Interviewer: How does a binder grip a helical surface where small, greasy side chains lie among charged ones? The target is the HTH-type transcriptional regulator MhqR: MYVDTMAEKLRVFHQIQIAHSALFRAADRRTRAMIGLTTSQFAVLFVLSQSDGQPISDIANQLSMGKSSLTGLVDRMADRGLVCRRISPQDRRVTNIYLEPEGRAVLAQGKAETKHFNQALLEPFNDCEQQVIQRFLSHLAGNADAIINPENASDEARMPPKPDKQHD

The starting design is a 78-residue minibinder: SEEEAFRFFVRFFGRFYREFERARRSGASKEELTAIAKSFLLDFLRQASERFSSPKILRQLASYAIEYVKDLLRELEQ

Backbone model:
Amino acid sequence: MYVDTMAEKLRVFHQIQIAHSALFRAADRRTRAMIGLTTSQFAVLFVLSQSDGQPISDIANQLSMGKSSLTGLVDRMADRGLVCRRISPQDRRVTNIYLEPEGRAVLAQGKAETKHFNQALLEPFNDCEQQVIQRFLSHLAGNADAIINPENASDEARMPPKPDKQHD
Amino acid sequence: SEEEAFRFFVRFFGRFYREFERARRSGASKEELTAIAKSFLLDFLRQASERFSSPKILRQLASYAIEYVKDLLRELEQ
């Protein structure tokens, strides 16, 4: 029983990684051909369209990217006129990133083009199956840590404060 | 070509964005800004049909323009 369950869980991880890699490479190839941007650069535009004028740290958190990697990527985007940097009026040490008009146009193109991708990817599945896929992906994204590390989630919520917590 | 069509879209909507923002900063209401965006969208579609004959290119341009306007109007809600 347990060995079979572990093999099934490992197959889910493996299948997700394979699917993600294939989807990422295909999307990256398409966005480079279509708009001359990597998938990560396009993701920056999308995040800014939801909330313009954010510090790099906030964008990095939303994209699960390292701050230094994102800084280089944003520099290249700024050099191409897609985004700009402005010092925060609230904190002169903070630089906020804003969409430029051309960045907005490139994003609009990408959104229009990706609607066809998403529809095509889901086409073999009926409405009921698509709902299950959505629940599954959302469940993994929201609950993976708690499922894989249940002792840390439960124990941490009920454990007394550790000496180090006041340091942070 | 698709490259030519995209450059037309970028130039048109760059001008639109500047005009839209000028109106917003001058105190235009949400209703006025929405009317400006709709007027630009219609004007864009008309001008695009004068410059490009490919139905595929025209559908692409319409899709791009709709997404652009949707995003900009969504920002007014903030």

Designer: It has to cover the target's A105, A108 and A112 while accommodating R104, K111 and K115, using its own helices 1 and 3. Every structure and outcome here is computed, not measured.

Interviewer: Would Y to W at position 64 hurt binding?

Designer: Yes, it's predicted to hurt. In helix 3, Y64 lies against the target's Q109, A112 and E113 and hydrogen bonds to E113. W64 keeps only Q109, suggesting the larger ring fits poorly in this version of the binder.

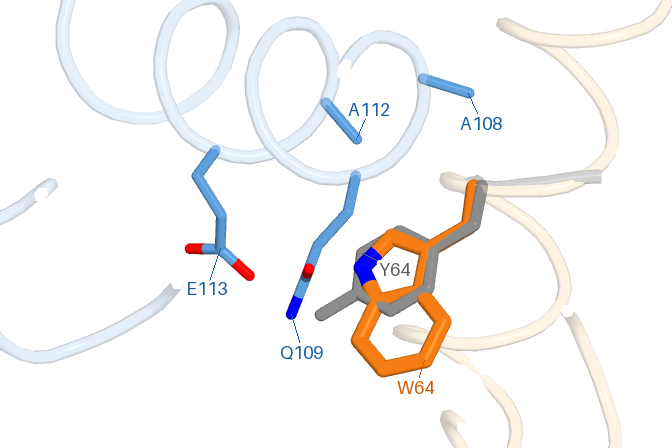
Y to W at position 64 near the target's Q109, A112 and E113, with the old side chain gray, the new orange and target residues blue. In every panel, a dashed line is a polar contact in that particular model; the discussion ignores those that don't recur across predictions.

Interviewer: Does Y to F at position 68 gain or lose affinity?

Designer: It loses predicted affinity. Both rings cover the target's R104, A105 and A108, and the binder's Y17 adds a hydrogen bond to R104, so the contacts don't explain the loss.

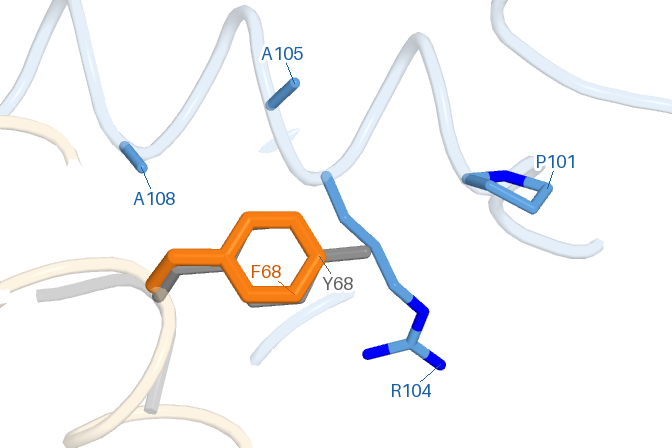
Y to F at position 68, with the target's R104, A105 and A108.

Interviewer: True or false: D to Y at position 71, E to Q at 75 and Q to L at 78 would favor binding.

Designer: False; predicted binding falls sharply, with no reliable placement on the target. D71 and E75 form salt bridges with the target's K111 and R104, while Q78 only grazes its Q50. Removing both acids probably matters most.

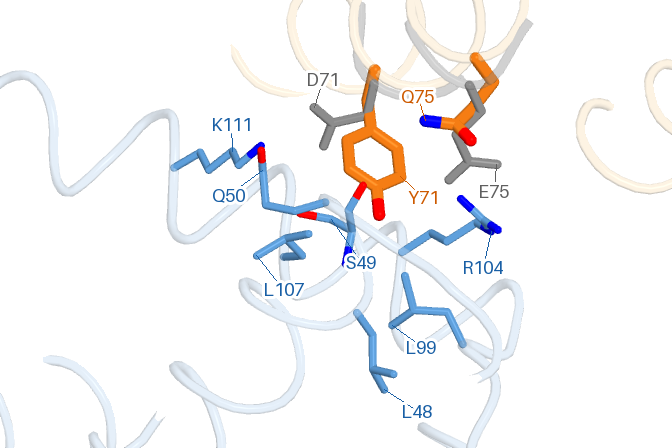
D to Y at position 71 and E to Q at 75, overlaid on the earlier pose near the target's R104 and K111.

Interviewer: How do F to M at position 9, Y to E at 64 and E to A at 67 alter the interaction?

Designer: It is greatly diminished in the prediction, and the pose is uncertain. The design gives up F9's ring on the target's A105, Y64's ring on Q109 and A112, and E67's salt bridge to K115. Any could contribute.

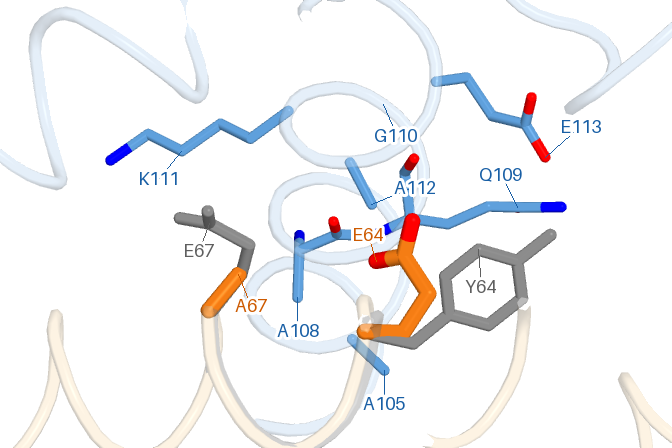
Y to E at position 64 and E to A at 67, overlaid on the earlier pose near the target's K111, A112 and E113.

Interviewer: Does E to K at position 67 alone make a weaker or stronger partner?

Designer: Far weaker, the model suggests, with no dependable pose. E67 rests against the target's A108, K111 and A112 and pairs with K115. A lysine would face that pair of target lysines, so repulsion is the likely cause.

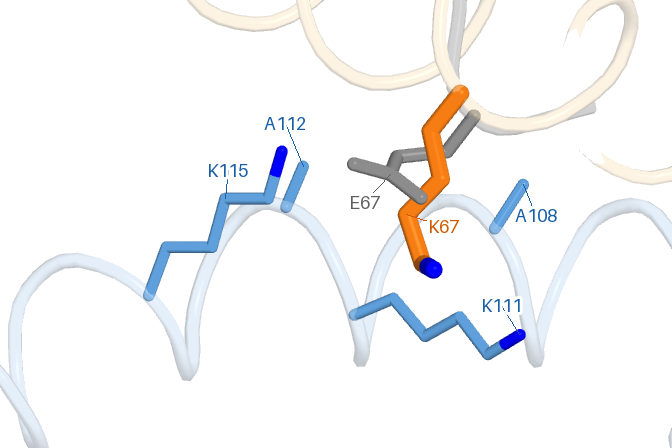
E to K at position 67, overlaid on the earlier pose beside the target's K111 and K115.

Interviewer: Is affinity lost or gained with G to A at position 14, Q to M at 60 and Y to F at 68?

Designer: It is predicted to rise, and this becomes the current lead. In helix 1, G14 hardly reaches the target's P101, whereas A14 sits against P101 and E102. M60 lightly brushes the target's R30, M34 and E113, and F68 keeps the tyrosine's contacts. Alanine may fill a gap and steady the helix, but no change is isolated, and F68 alone was unfavorable.

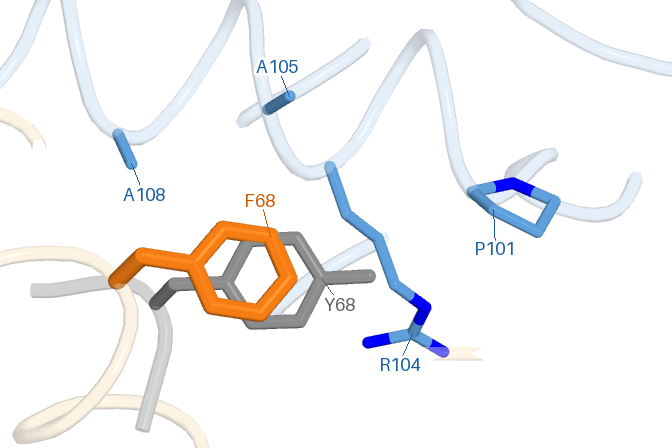
Y to F at position 68, beside the target's P101, R104, A105 and A108.

Interviewer: Would K to R at position 56, Y to W at 64 and E to Q at 67 hurt that lead?

Designer: No, they're predicted to help, and all three carry forward. This time W64 holds the target's Q109 and the hydrogen bond to E113, so its fit seems to depend on its surroundings. Q67 gives up salt bridges to the target's K111 and K115 but lies along A108, K111 and A112. R56 approaches the target's like-charged R30. These contacts don't clearly explain the gain.

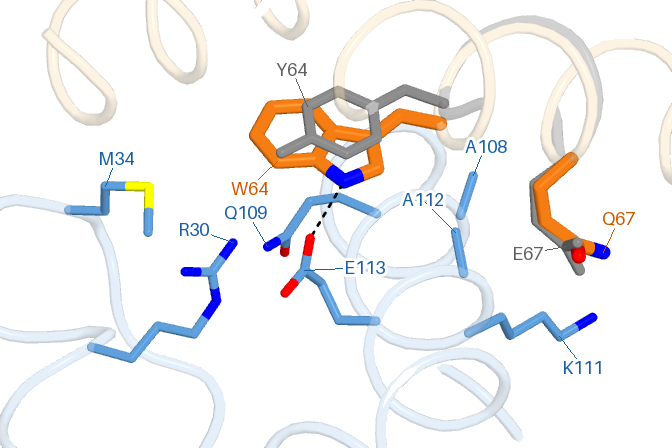
Y to W at position 64 and E to Q at 67, with the target's Q109, K111, A112 and E113.

Interviewer: Tell me whether F to S at position 6 gains or loses affinity.

Designer: It gains predicted affinity and becomes the current lead. F6 touches the target's M34, I35, V106 and Q109; S6 trades that for a hydrogen bond to Q109. The binder's M60 now settles against the target's M34, although W64 loses some contact with E113. Perhaps the smaller residue lets the helices seat better.

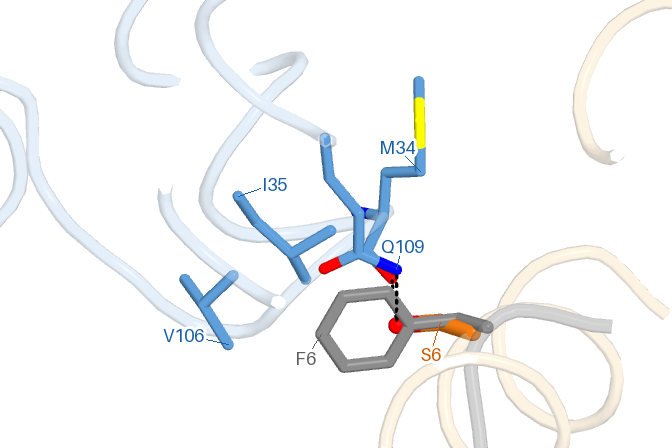
F to S at position 6, among the target's M34, I35, V106 and Q109.

Interviewer: True or false: F to M at position 9, A to I at 14 and Q to A at 67 would favor binding.

Designer: False; they're expected to disfavor it strongly, and no trustworthy pose emerges. F9 covers the target's A105 and Q109, and Q67 its A108 and K111. Both shrink, while branched isoleucine may crowd the target's P101 and E102, where A14 fits.

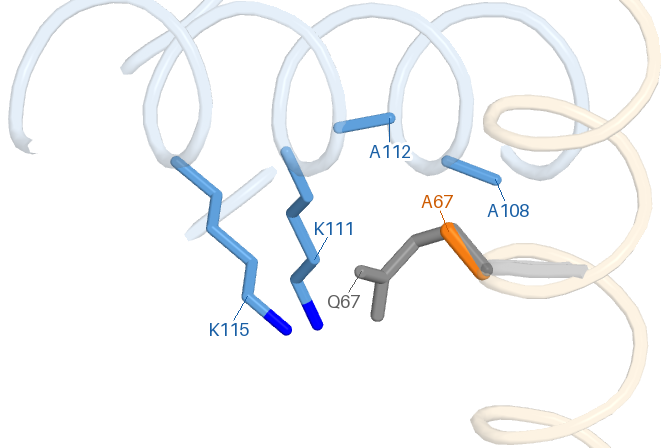
Q to A at position 67, with the target's A108, K111, A112 and K115.

Interviewer: What does E to Q at position 3 do to the interaction?

Designer: It leaves the predicted interaction about the same, so the lead stays. E3 skims the target's A33 and M34, and Q3 hydrogen bonds to A33's backbone. A bond at this edge may be worth little more than one to water.

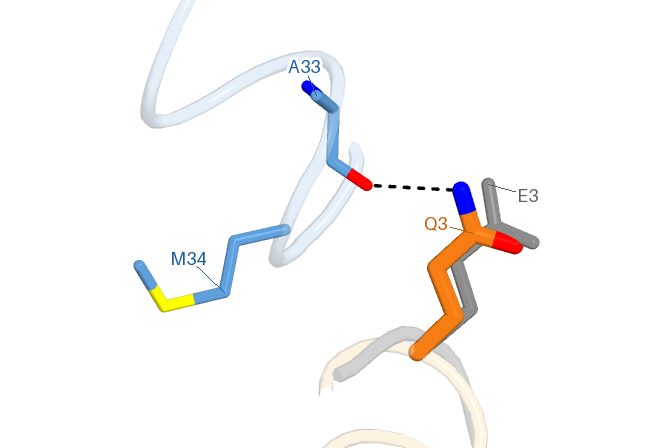
E to Q at position 3, near the target's A33 and M34.

Interviewer: Do A to L at position 14, R to K at 18 and D to Y at 71 make a weaker or stronger partner?

Designer: Much weaker, by prediction, with no convincing placement. Leucine may be too large beside the target's P101, lysine may not reproduce R18's salt bridge to the target's E102, and tyrosine lacks the charge D71 offers the target's K111.

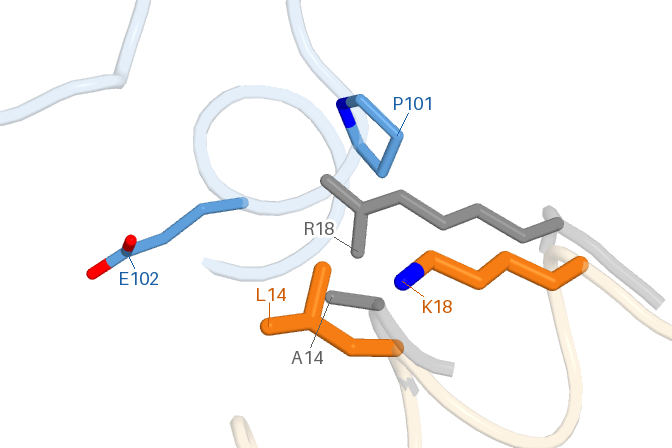
A to L at position 14 and R to K at 18, with the target's P101 and E102.

Interviewer: Is affinity lost or gained with F to Y at position 9, R to Q at 18 and W to F at 64?

Designer: Predicted affinity drops steeply. Y9 adds a hydrogen bond to the backbone of the target's A105, and F64 spreads onto A112. But Q18 loses the salt bridge to the target's E102, and F64 cannot hydrogen bond to E113. Those losses may outweigh the additions.

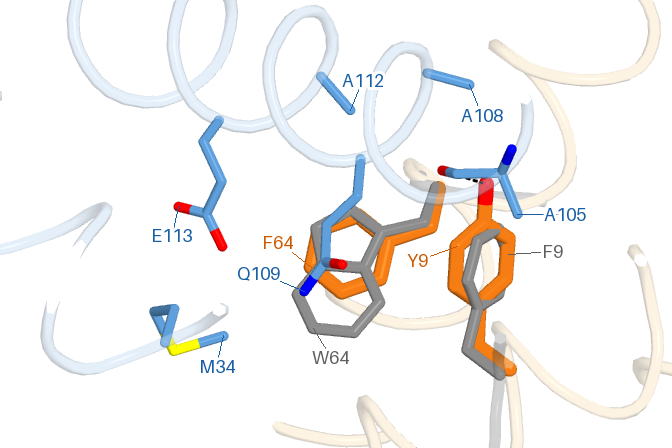
W to F at position 64 and F to Y at 9, with the target's A105, Q109, A112 and E113.

Interviewer: Would E to L at position 2, A to L at 14 and D to E at 71 hurt binding?

Designer: Yes, they're predicted to hurt badly, leaving the pose unresolved. Leucine cannot make E2's salt bridge to the target's R30, and position 14 is again enlarged. E71 keeps the charge that pairs with the target's K111, though on a longer arm. The causes can't be separated.

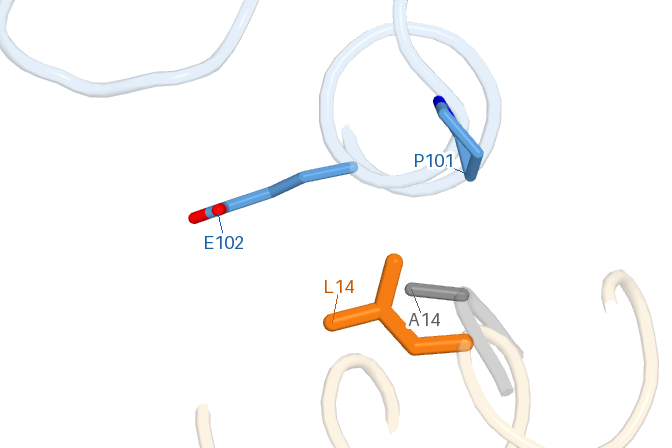
A to L at position 14, beside the target's P101 and E102.

Interviewer: Do E to Q at position 3, E to L at 19 and L to R at 42 gain or lose affinity?

Designer: Neither; predicted affinity is essentially unchanged, and the lead stands. Q3 again bonds to the backbone of the target's A33. Position 19 in helix 1 and position 42 in helix 2 stay clear of the target before and after, which probably explains their tolerance.

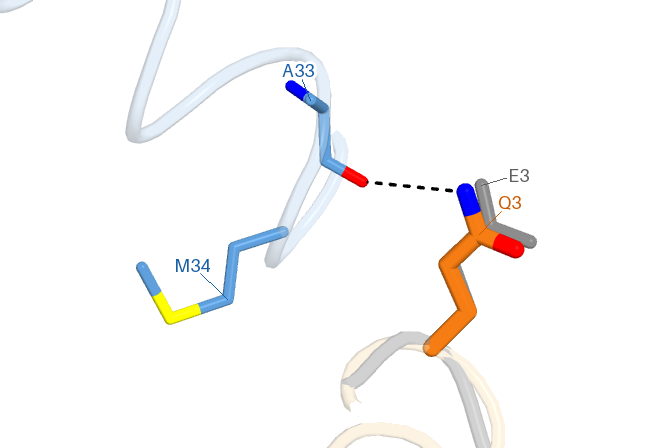
E to Q at position 3, with the target's A33 and M34.

Interviewer: True or false: E to F at position 2, S to L at 6 and F to M at 68 would favor binding.

Designer: False; modelled binding is far worse. F2 loses the salt bridge to the target's R30, L6 touches Q109 without the hydrogen bond, and M68 no longer covers A105. The binder's M60 and W64 also leave the target's M34. Greasy side chains seem poor substitutes for those polar pairings.

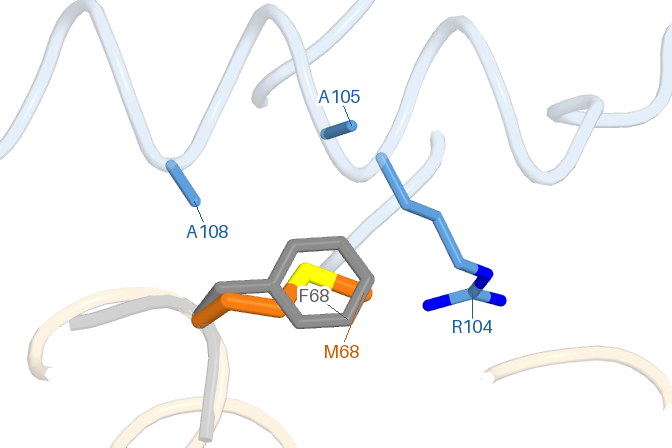
F to M at position 68, with the target's R104, A105 and A108.

Interviewer: How do E to K at position 2, A to Q at 14 and R to I at 18 alter the interaction?

Designer: It is predicted to be greatly diminished. K2 disengages, plausibly repelled by the target's R30. Q14 keeps alanine's contacts, but I18 touches the target's P101 without pairing with E102. The binder's M60 and W64 again lose the target's M34.

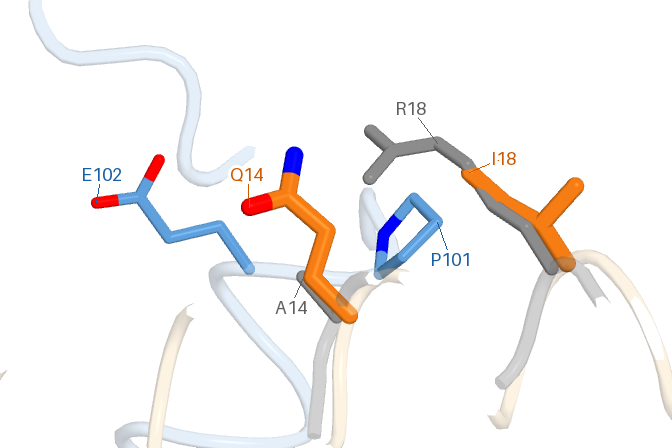
A to Q at position 14 and R to I at 18, beside the target's P101 and E102.

Interviewer: Do S to W at position 6, F to H at 9 and Q to Y at 67 make a weaker or stronger partner?

Designer: Far weaker, the prediction says. W6 reaches the target's I35 and V106, both W6 and H9 hydrogen bond to Q109, and Y67 extends to A112 and K115, while the binder's W64 loses the target's M34. With so much added, the contacts don't explain the drop, though crowding is possible.

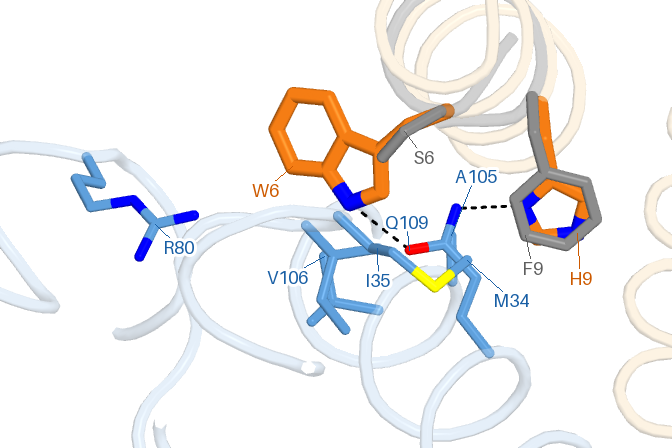
S to W at position 6 and F to H at 9, with the target's I35, A105, V106 and Q109.

Interviewer: Is affinity lost or gained with S to A at position 63?

Designer: Neither, as predicted, so the lead is kept. Both side chains in helix 3 only graze the target's A112, and the hydroxyl apparently contributes little.

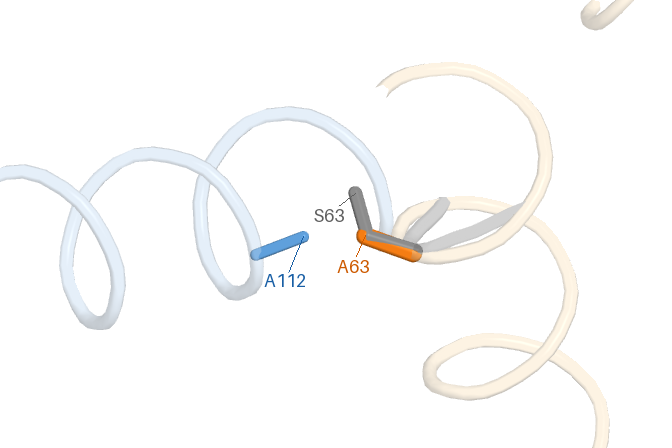
S to A at position 63, near the target's A112.

Interviewer: Which design is best overall?

Designer: The one carrying S6, A14, R56, M60, W64, Q67 and F68, predicted to bind far better than the start, with a confidently modelled interface: SEEEASRFFVRFFARFYREFERARRSGASKEELTAIAKSFLLDFLRQASERFSSPRILRMLASWAIQFVKDLLRELEQ

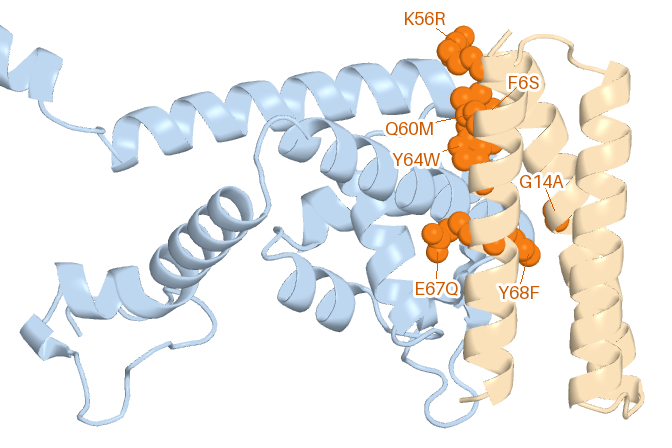
The final complex, target pale blue and binder pale orange, with side chains that differ from the start as orange spheres.

Interviewer: What does this target want from a binder?

Designer: The predictions favor an aromatic center, with the binder's F9, Y17 and F68 over the target's P101-to-Q109 stretch, and M60 and W64 against M34. W64 also donates a hydrogen bond to the target's E113, though it was unfavorable when introduced alone. They favor small residues in helix 1: serine at 6, bonding to the target's Q109, and alanine at 14, beside P101.

Around that center they favor complementary charges: the binder's E2, D71 and E75 facing the target's R30, K111 and R104, and the binder's R18 facing E102. Position 67 accepts glutamate or glutamine, but lysine is one to avoid. Designs that remove those charge pairs or enlarge positions 6 or 14 fare poorly, although that evidence comes mostly from combined changes. Extra contacts alone don't ensure better predicted binding.